Sequential changes to a nanobody against an acetyltransferase from the Terrabacteria group

Target, an acetyltransferase from the Terrabacteria group (possibly one domain of it): MSPQIVTTLEGLTPAQLGGFFEGWPTPPSPETLHRMLCGSYRIALAMENEQVVGFAQAISDGVLTAFIPSLEVRPEWRGQGLGSRLMDTLLDQLAHLYAVDLCCDDNLIPFYERLGMQRGNAMVRRNYARQSGAR
Starting nanobody, the first reference, numbered sequentially along the chain: QVQLVESGGRLVQTGGSLRLSCAASGDTSSIRAMGWFRQAPGKEREFVAAIEWKSGNTYYADSVAGRFTISRDNAKNTVALQMNSLKPEDTAIYYCAADVSLFPSSGKYYWGQGTQVTVSS

Modelled complex:
């Protein structure tokens, strides 16, 4: 059975958002992740047994461009094509925009190229005191 | 692969100073930033300070701002944490960390084994 993918936050609570950001030294809490999703332009959520087991998020001006800061799949659900399904659902919701960009590490470039994206260059800046996103 | 070795942790009195050091070796060309985290007994690991490798920009937790200074020596692949005006609540195991992630979603960090800092009253 494959998780169902939905595009709405209706009825979603922080209790449904555990288990993400594996390996982060100071990860966002489920409460903070909920706030991140509420602030997104478009989302895709993979649902299993009323838990979110994967998500993708886009931020945008709604006019010209979107950026995709996150694609997350719980470790136990990786390797089953769920990341591609989340991205397909998210990108379909962004088809009216001129540009959809993201950044990824080198090992994920083939994954995004299979989704029709092209490699480019990025400039990054990180405030390491704010990794968790806590208020 | 990156290996990190910390040194300098010891017992000091309240109000004292201490300097921690961390040397990085291995594939150090991928290091974007280095920094320090700490973990006190019964508490979660928390951010202390970081320095970006190329820019030299520094970042501090509110609890240590103005008392601690992070610095780097790119030629030796080392970072140091100068800790002044130490308080008992600074007691913790201090971990050196290196961020090698090109993008935040990867979360790839390397960690040292930690060095104990104890601040007595």
């Amino acid at each position: 059975m494959s998780p169902q993918i939905v595009t709405t936050l209706e009825g979603l609570t922080p209790a449904q958002l555990g288990g993400f950001f594996e390996g982060w030294p100071t990860p966002p809490s489920p409460e903070t992740l909920h706030r991140m999703l509420c602030g997104s332009y478009r989302i895709a959520l993979a649902m299993e047994n009323e838990q979110v087991v994967g998500f993708a998020q886009a931020i945008s001006d709604g006019v010209l461009t979107a950026f995709i800061p996150s694609l997350e799949v719980r470790p136990e659900w990786r390797g089953q094509g769920l990341g591609s399904r989340l991205m397909d659902t998210l990108l379909d919701q962004l088809a009216h925009l001129y540009a959809v960009d993201l950044c990824c590490d080198d090992n994920l470039i083939p994954f995004y190229e299979r989704l029709g994206m092209q490699r480019g260059n990025a400039m990054v800046r990180r405030n390491y005191a704010r990794q968790s996103g806590a208020r | 692969q990156v290996q990190l070795v910390e040194s300098g942790g010891r017992l000091v009195q309240t109000g004292g100073s201490l300097r921690l050091s961390c040397a990085a070796s291995g594939d150090t060309s991928s290091i974007r930033a280095m920094g320090w985290f700490r973990q006190a007994p019964g508490k979660e690991r928390e951010f202390v300070a970081a320095i970006e490798w190329k820019s030299g920009n520094t970042y501090y937790a509110d609890s240590v701002a103005g008392r601690f200074t992070i610095s780097r020596d790119n030629a030796k692949n080392t970072v140091a944490l100068q800790m002044n005006s130490l308080k008992p609540e600074d007691t913790a195991i201090y971990y050196c960390a290196a961020d090698v992630s090109l993008f935040p979603s990867s979360g790839k960090y390397y960690w040292g084994q930690g060095t104990q800092v104890t601040v007595s009253s």
The structures and the changes in binding described here are all computed predictions; none has been measured.

The first mutant carries p.Tyr109Val. Tyr109 lies late in CDR3 of the nanobody, where its ring rests against the target's Pro25. The change is predicted to be neutral, and the reference stays as it is. Val109 still packs against Pro25, and elsewhere the side chain of the nanobody's Glu52 gains a hydrogen bond to the backbone of the target's Arg126. A smaller apolar side chain probably suffices to cover the proline.

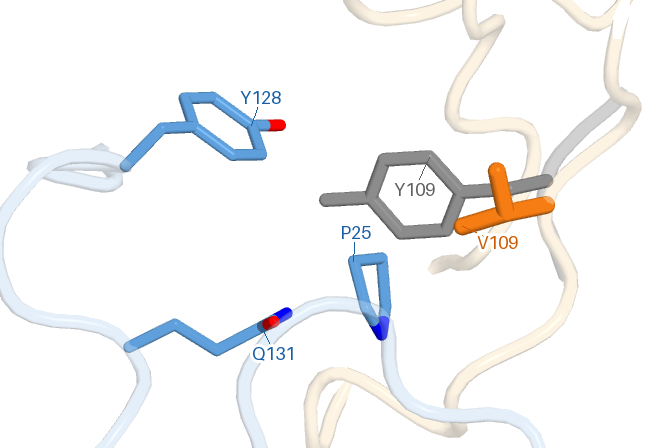
Close-up of p.Tyr109Val, with the old side chain in gray, the new one in orange and the target's Pro25, Tyr128 and Gln131 in blue. Only one of the repeated predictions is pictured each time, with dashes for its possible hydrogen bonds; the discussion ignores those that don't recur across predictions.

The second mutant carries p.Ala33Trp. Ala33 is a CDR1 residue whose small side chain sits against the target's Tyr128. By the score this mutant is inferior to the reference, which is kept. The model does not place Trp33 reliably, so no new contacts can be read. The likely difficulty is size: tryptophan is far bulkier than the alanine it replaces.

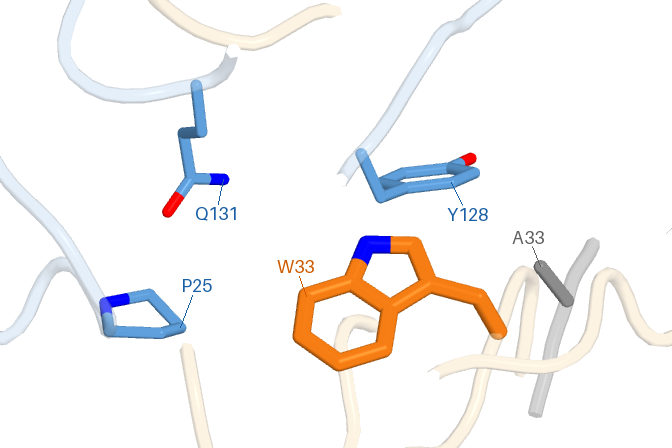
Close-up of p.Ala33Trp, with the target's Pro25, Tyr128 and Gln131.

Position 109 changes again in the next mutant, this time as p.Tyr109Ser. The reference still has the tyrosine, packed against Pro25 of the target. The modelled interface deteriorates, and the change is not carried forward. The position of Ser109 is uncertain in the model. Serine is small and polar, so it probably offers Pro25 much less apolar surface than tyrosine or valine does.

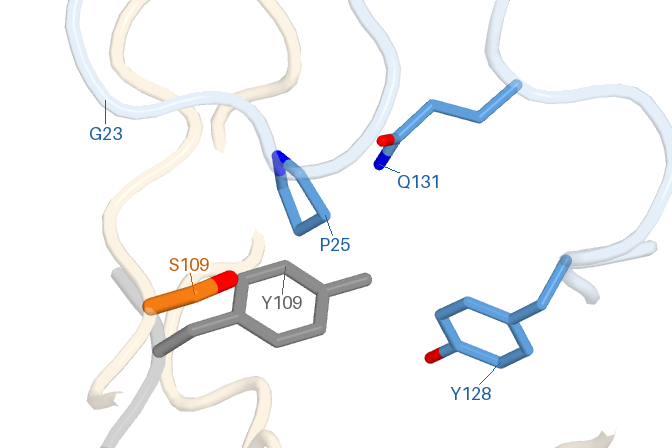
Close-up of p.Tyr109Ser, with the target's Gly23, Pro25, Tyr128 and Gln131.

The mutant p.Ser105Thr alters the middle of CDR3, where Ser105 makes only slight contact with the target's Trp24 and Glu72. The modelled interaction is neither stronger nor weaker, and the reference is unchanged. Thr105 now packs against the target's Ser70. One added methyl group is a modest difference at a position with so little contact to begin with.

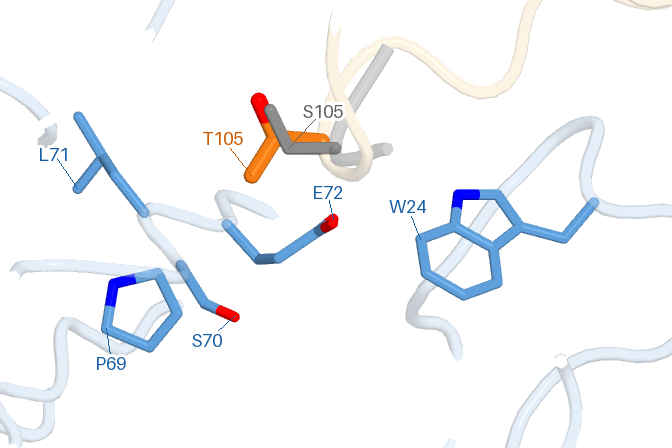
Close-up of p.Ser105Thr, with the target's Trp24, Pro69, Ser70, Leu71 and Glu72.

The next mutant combines p.Ser101Asp with p.Tyr109Ser, both in CDR3. In the reference, Ser101 lightly touches the target's Asp105 and Arg126, while Tyr109 covers Pro25. The pair is predicted to be strongly deleterious, and neither change is kept. Neither new side chain has a dependable position. Since p.Tyr109Ser alone gives a plain loss, it probably accounts for part of this larger one; the share due to Asp101 is not isolated.

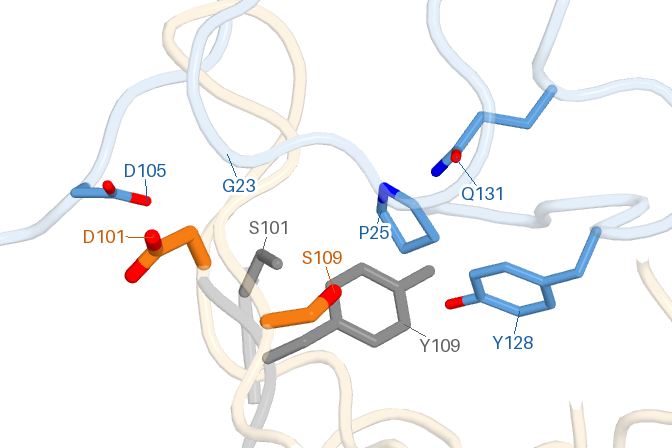
Close-up of p.Ser101Asp and p.Tyr109Ser, with the target's Gly23, Pro25, Asp105, Tyr128 and Gln131.

In p.Leu102Ala, the change falls near the tip of CDR3. Leu102 reaches the target's Asp105 and Arg126 through backbone hydrogen bonds. The score is essentially level with the reference, which remains in place. Ala102 keeps both backbone hydrogen bonds and packs against Asp105. Nearby, a backbone hydrogen bond to the target's Trp24 passes from Pro104 to Ser105. The leucine side chain therefore seems dispensable, as the backbone does the bonding.

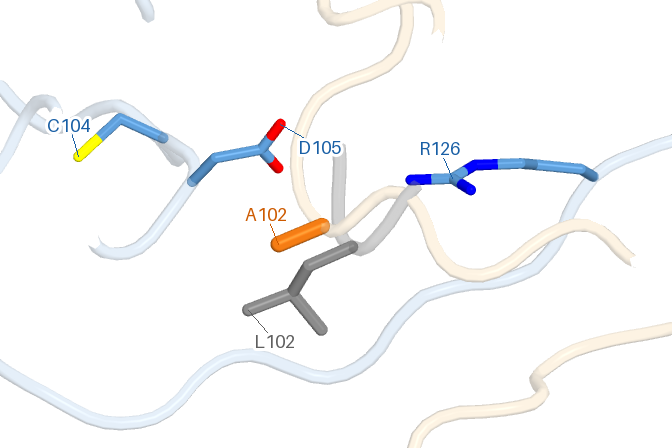
Close-up of p.Leu102Ala, with the target's Cys104, Asp105 and Arg126.

Another double mutant joins p.Tyr59Lys in CDR2 to p.Phe103Val in CDR3. The side chain of Tyr59 hydrogen-bonds to the backbone of the target's Arg126 and packs against Arg126, Asn127 and Tyr128. Phe103 packs against Cys103, Cys104 and Asp105 of the target, with a backbone hydrogen bond to Asp105. The modelled interface deteriorates, and both changes are dropped. Neither replacement is placed with confidence. Lysine brings positive charge close to Arg126, and valine is smaller than phenylalanine, but the pair does not show which matters more.

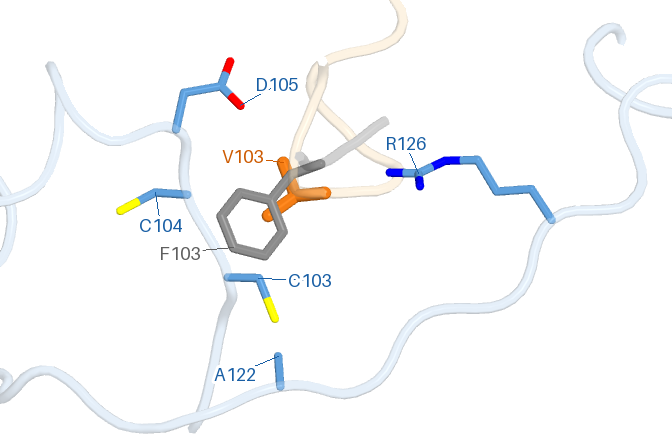
Close-up of p.Phe103Val from the double mutant, with the target's Cys103, Cys104, Asp105, Ala122 and Arg126.

The mutant p.Ala33Gly returns to CDR1 and removes the methyl group that packs against the target's Tyr128. No real difference is predicted, and the alanine stays in the reference. Gly33 makes only slight contact with Tyr128. Other contacts shift: Glu52 gains a side-chain hydrogen bond to the backbone of Arg126, Leu102 packs against Cys104, and the backbone hydrogen bond to Trp24 moves from Pro104 to Ser105. These gains may offset the thinner contact at position 33.

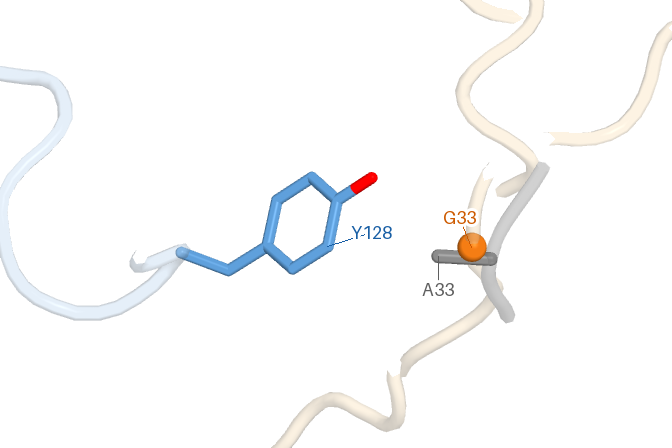
Close-up of p.Ala33Gly, with the target's Tyr128.

In p.Ser106Val, a CDR3 serine that hydrogen-bonds to the target's Asp105 becomes apolar. By the score the mutant matches the reference, and the change is not adopted. Val106 only grazes Trp24 and Asp105. The nanobody's Leu102 now packs against the target's Asp106, while the backbone hydrogen bond from Pro104 to Trp24 is lost. The serine's hydrogen bond appears to contribute little overall.

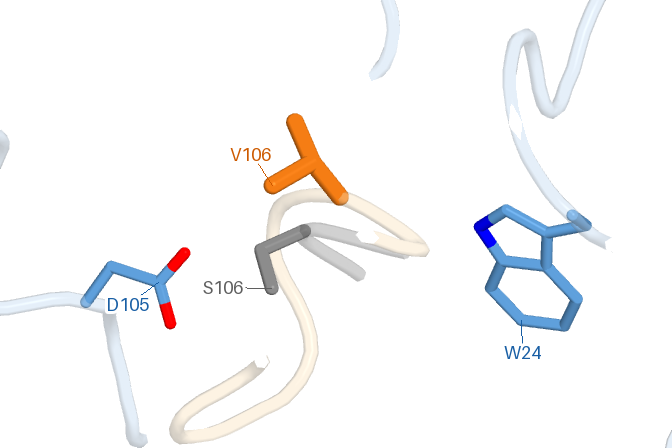
Close-up of p.Ser106Val, with the target's Trp24 and Asp105.

The mutant p.Asp99Arg reverses a charge at the start of CDR3. Asp99 hydrogen-bonds to the target's Tyr128 and packs against it. The predicted loss is large, and the reference keeps its aspartate. The model gives no reliable position for Arg99. A likely reason is charge, since the new arginine falls in a region that already contains the target's Arg126.

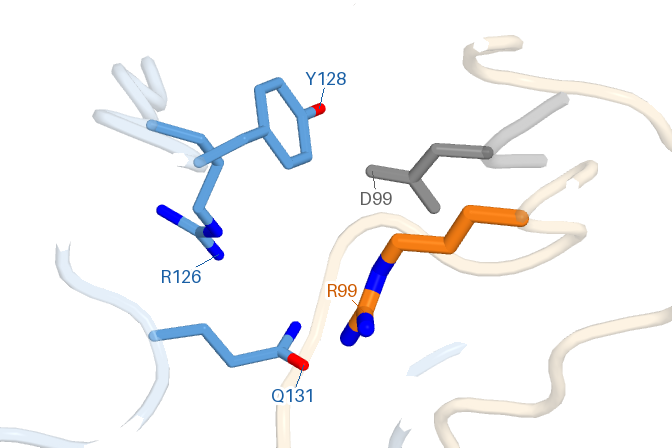
Close-up of p.Asp99Arg, with the target's Arg126, Tyr128 and Gln131.

A third change at the CDR1 alanine follows, p.Ala33Ile. Ala33 still packs against Tyr128 of the target in the reference. The modelled interaction gets weaker, and the change is set aside. Where Ile33 would settle is unclear. Isoleucine and tryptophan are both larger than alanine and both score lower, whereas glycine is tolerated, which suggests limited room beside Tyr128.

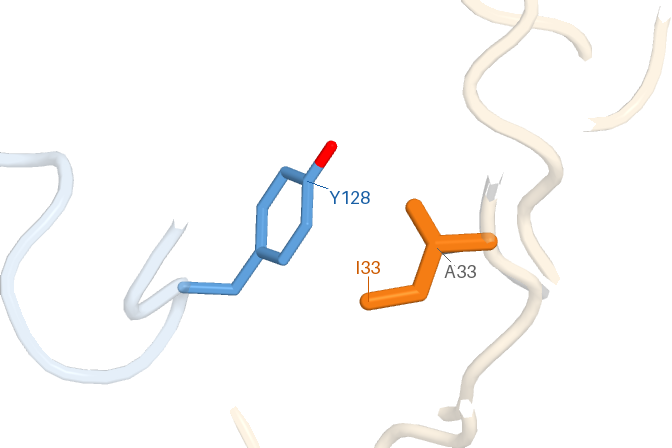
Close-up of p.Ala33Ile, with the target's Tyr128.

The mutant p.Lys108Asn replaces a CDR3 lysine that has no lasting contact with the target. It is predicted to be neutral, leaving the reference untouched. Asn108 makes no lasting contact either. Removing the positive charge probably matters little because nothing on the target depends on it.

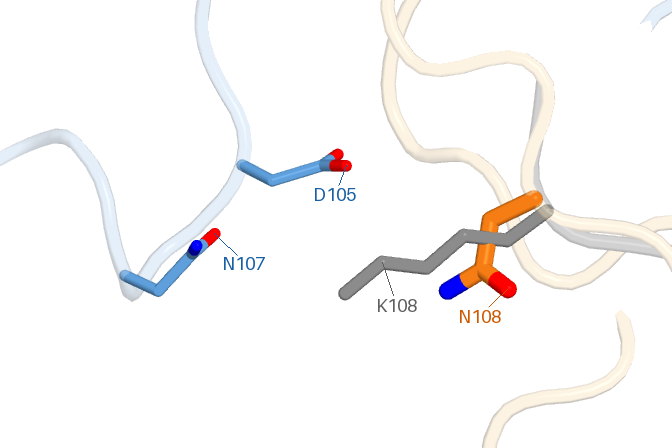
Close-up of p.Lys108Asn, with the target's Asp105 and Asn107.

In p.Trp53Val, a large aromatic residue of CDR2 gives way to a small aliphatic one. Trp53 has no stable contact with the target. The score hardly moves, and the reference stands. Val53 also stays clear of the target, so the size of this side chain seems to have little bearing on the interface.

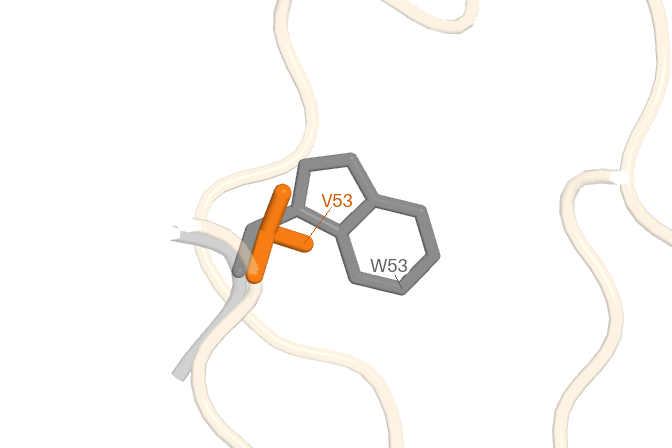
Close-up of p.Trp53Val, where no target residue is close enough to be drawn.

The mutant p.Tyr59Arg tests CDR2 position 59 on its own. The tyrosine hydrogen-bonds through its side chain to the backbone of Arg126 and packs against Arg126, Asn127 and Tyr128 of the target. This change is predicted to be deleterious and is rejected. Arg59 has no well-defined place in the model. Arginine gives up the aromatic ring and sets a positive charge near Arg126, which probably repels it.

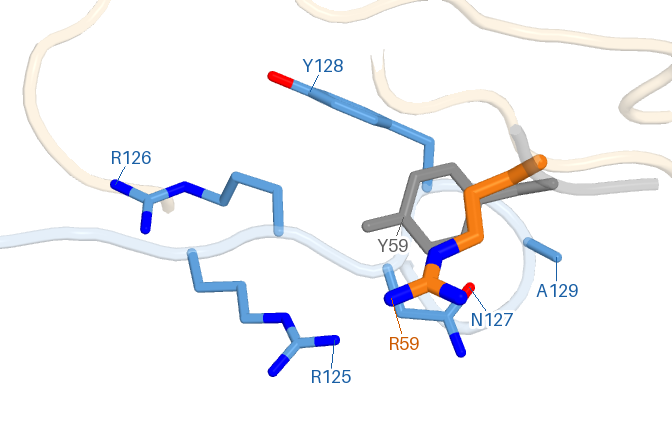
Close-up of p.Tyr59Arg, with the target's Arg125, Arg126, Asn127, Tyr128 and Ala129.

Ser101 is altered alone in p.Ser101Ile. This CDR3 serine only skims the target's Asp105 and Arg126. The mutant is inferior by the score, and the serine is retained. The model leaves the position of Ile101 in doubt. A bulky apolar side chain is probably a poor match for two charged neighbors.

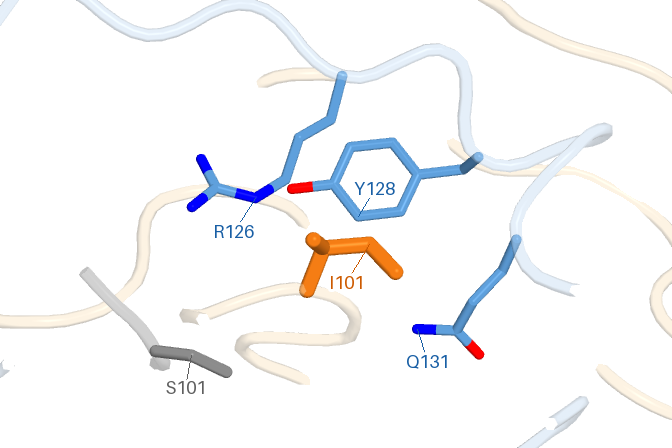
Close-up of p.Ser101Ile, the variant laid onto the earlier design's pose, with the target's Arg126, Tyr128 and Gln131.

The mutant p.Tyr109Arg places a long, charged side chain where Tyr109 packs against the target's Pro25. The modelled interface deteriorates markedly, and the tyrosine remains. Arg109 cannot be positioned with confidence. Valine keeps the score level here while serine and arginine lower it, consistent with a need for apolar contact with Pro25.

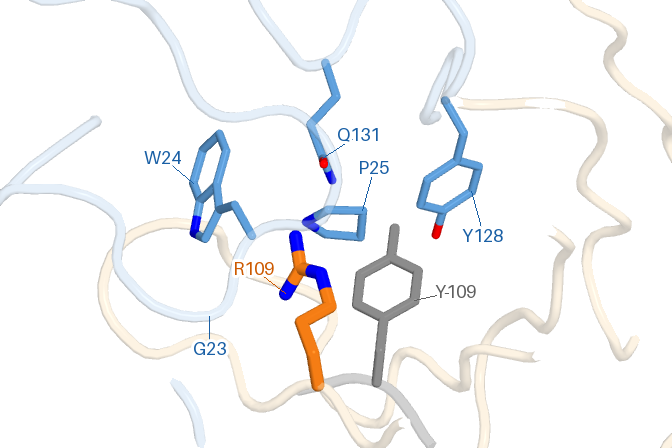
Close-up of p.Tyr109Arg, with the target's Gly23, Trp24, Pro25, Tyr128 and Gln131.

In p.Gly107Pro, a CDR3 glycine that lightly touches the target's Gly23 and Trp24 is replaced. The mutant is far superior by the score and becomes the new reference. Pro107 packs against Trp24, probably because its apolar ring suits the aromatic surface. Yet the backbone hydrogen bonds from Phe103 to Asp105 and from Pro104 to Trp24 disappear, so the listed contacts do not fully explain so large a gain.

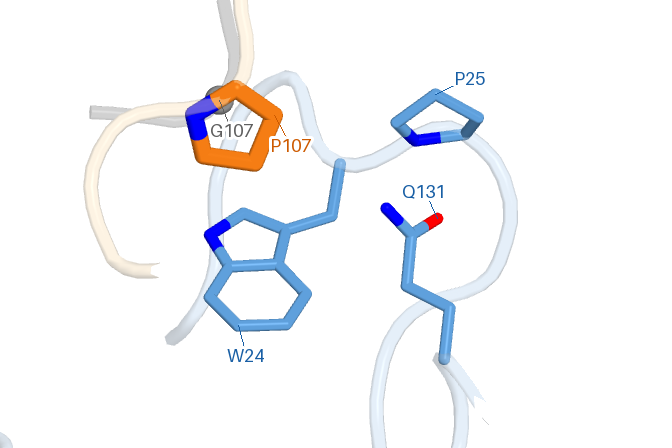
Close-up of p.Gly107Pro, with the target's Trp24, Pro25 and Gln131.

Built on the Pro107 reference, the next mutant combines p.Arg32Tyr in CDR1 with p.Leu102Lys in CDR3. Arg32 barely meets the target's Tyr128, and Leu102 holds Arg126 through a backbone hydrogen bond. The modelled interface improves plainly, and both changes enter the reference. Tyr32 packs against Val124, Arg126 and Tyr128. Lys102 forms a salt bridge with the target's Asp106 and keeps the backbone hydrogen bond to Arg126, while Tyr109 gains a hydrogen bond to Gln131. Better charge matching is a likely factor, but the two changes are not separated.

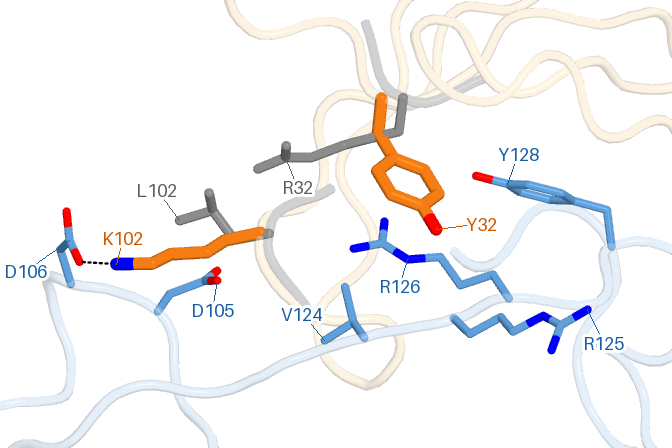
Close-up of p.Arg32Tyr and p.Leu102Lys, with the target's Asp105, Asp106, Val124, Arg125, Arg126 and Tyr128.

The best design overall carries p.Gly107Pro, p.Arg32Tyr and p.Leu102Lys, and is predicted to be far superior to the starting nanobody, with moderate confidence in its modelled interface: QVQLVESGGRLVQTGGSLRLSCAASGDTSSIYAMGWFRQAPGKEREFVAAIEWKSGNTYYADSVAGRFTISRDNAKNTVALQMNSLKPEDTAIYYCAADVSKFPSSPKYYWGQGTQVTVSS

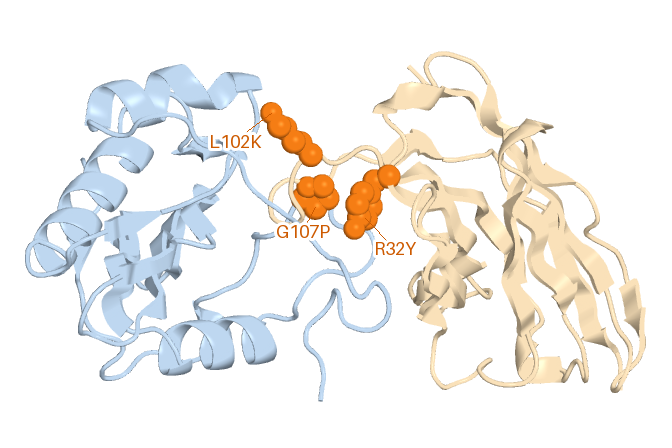
The whole final complex, with the target in pale blue, the nanobody in pale orange and the side chains that differ from the start as orange spheres.

For this target, the predictions favor apolar contact at the loop around Trp24 and Pro25. Position 107 of the nanobody gains most from proline, and position 109 should stay apolar or aromatic: tyrosine and valine serve, serine and arginine do not. Around Arg126 and Tyr128, position 59 favors tyrosine over arginine, and position 99 favors aspartate, which in the final model also forms a salt bridge with Arg126. Position 33 should stay small, as alanine or glycine. At position 101, serine is preferred to isoleucine, while aspartate remains unresolved because it was tried only alongside a harmful change.

Tyrosine at 32 and lysine at 102 are favored as a pair, with the lysine facing Asp106; their separate contributions are unknown. Phe103 packs against Cys103, Cys104, Ala122 and Val124 in the final model, but its own importance is untested in isolation. Positions 53, 105, 106 and 108 tolerate the single changes tried. The main things to avoid are added positive charge near Arg126, bulk at position 33, and polar or charged replacements against Pro25.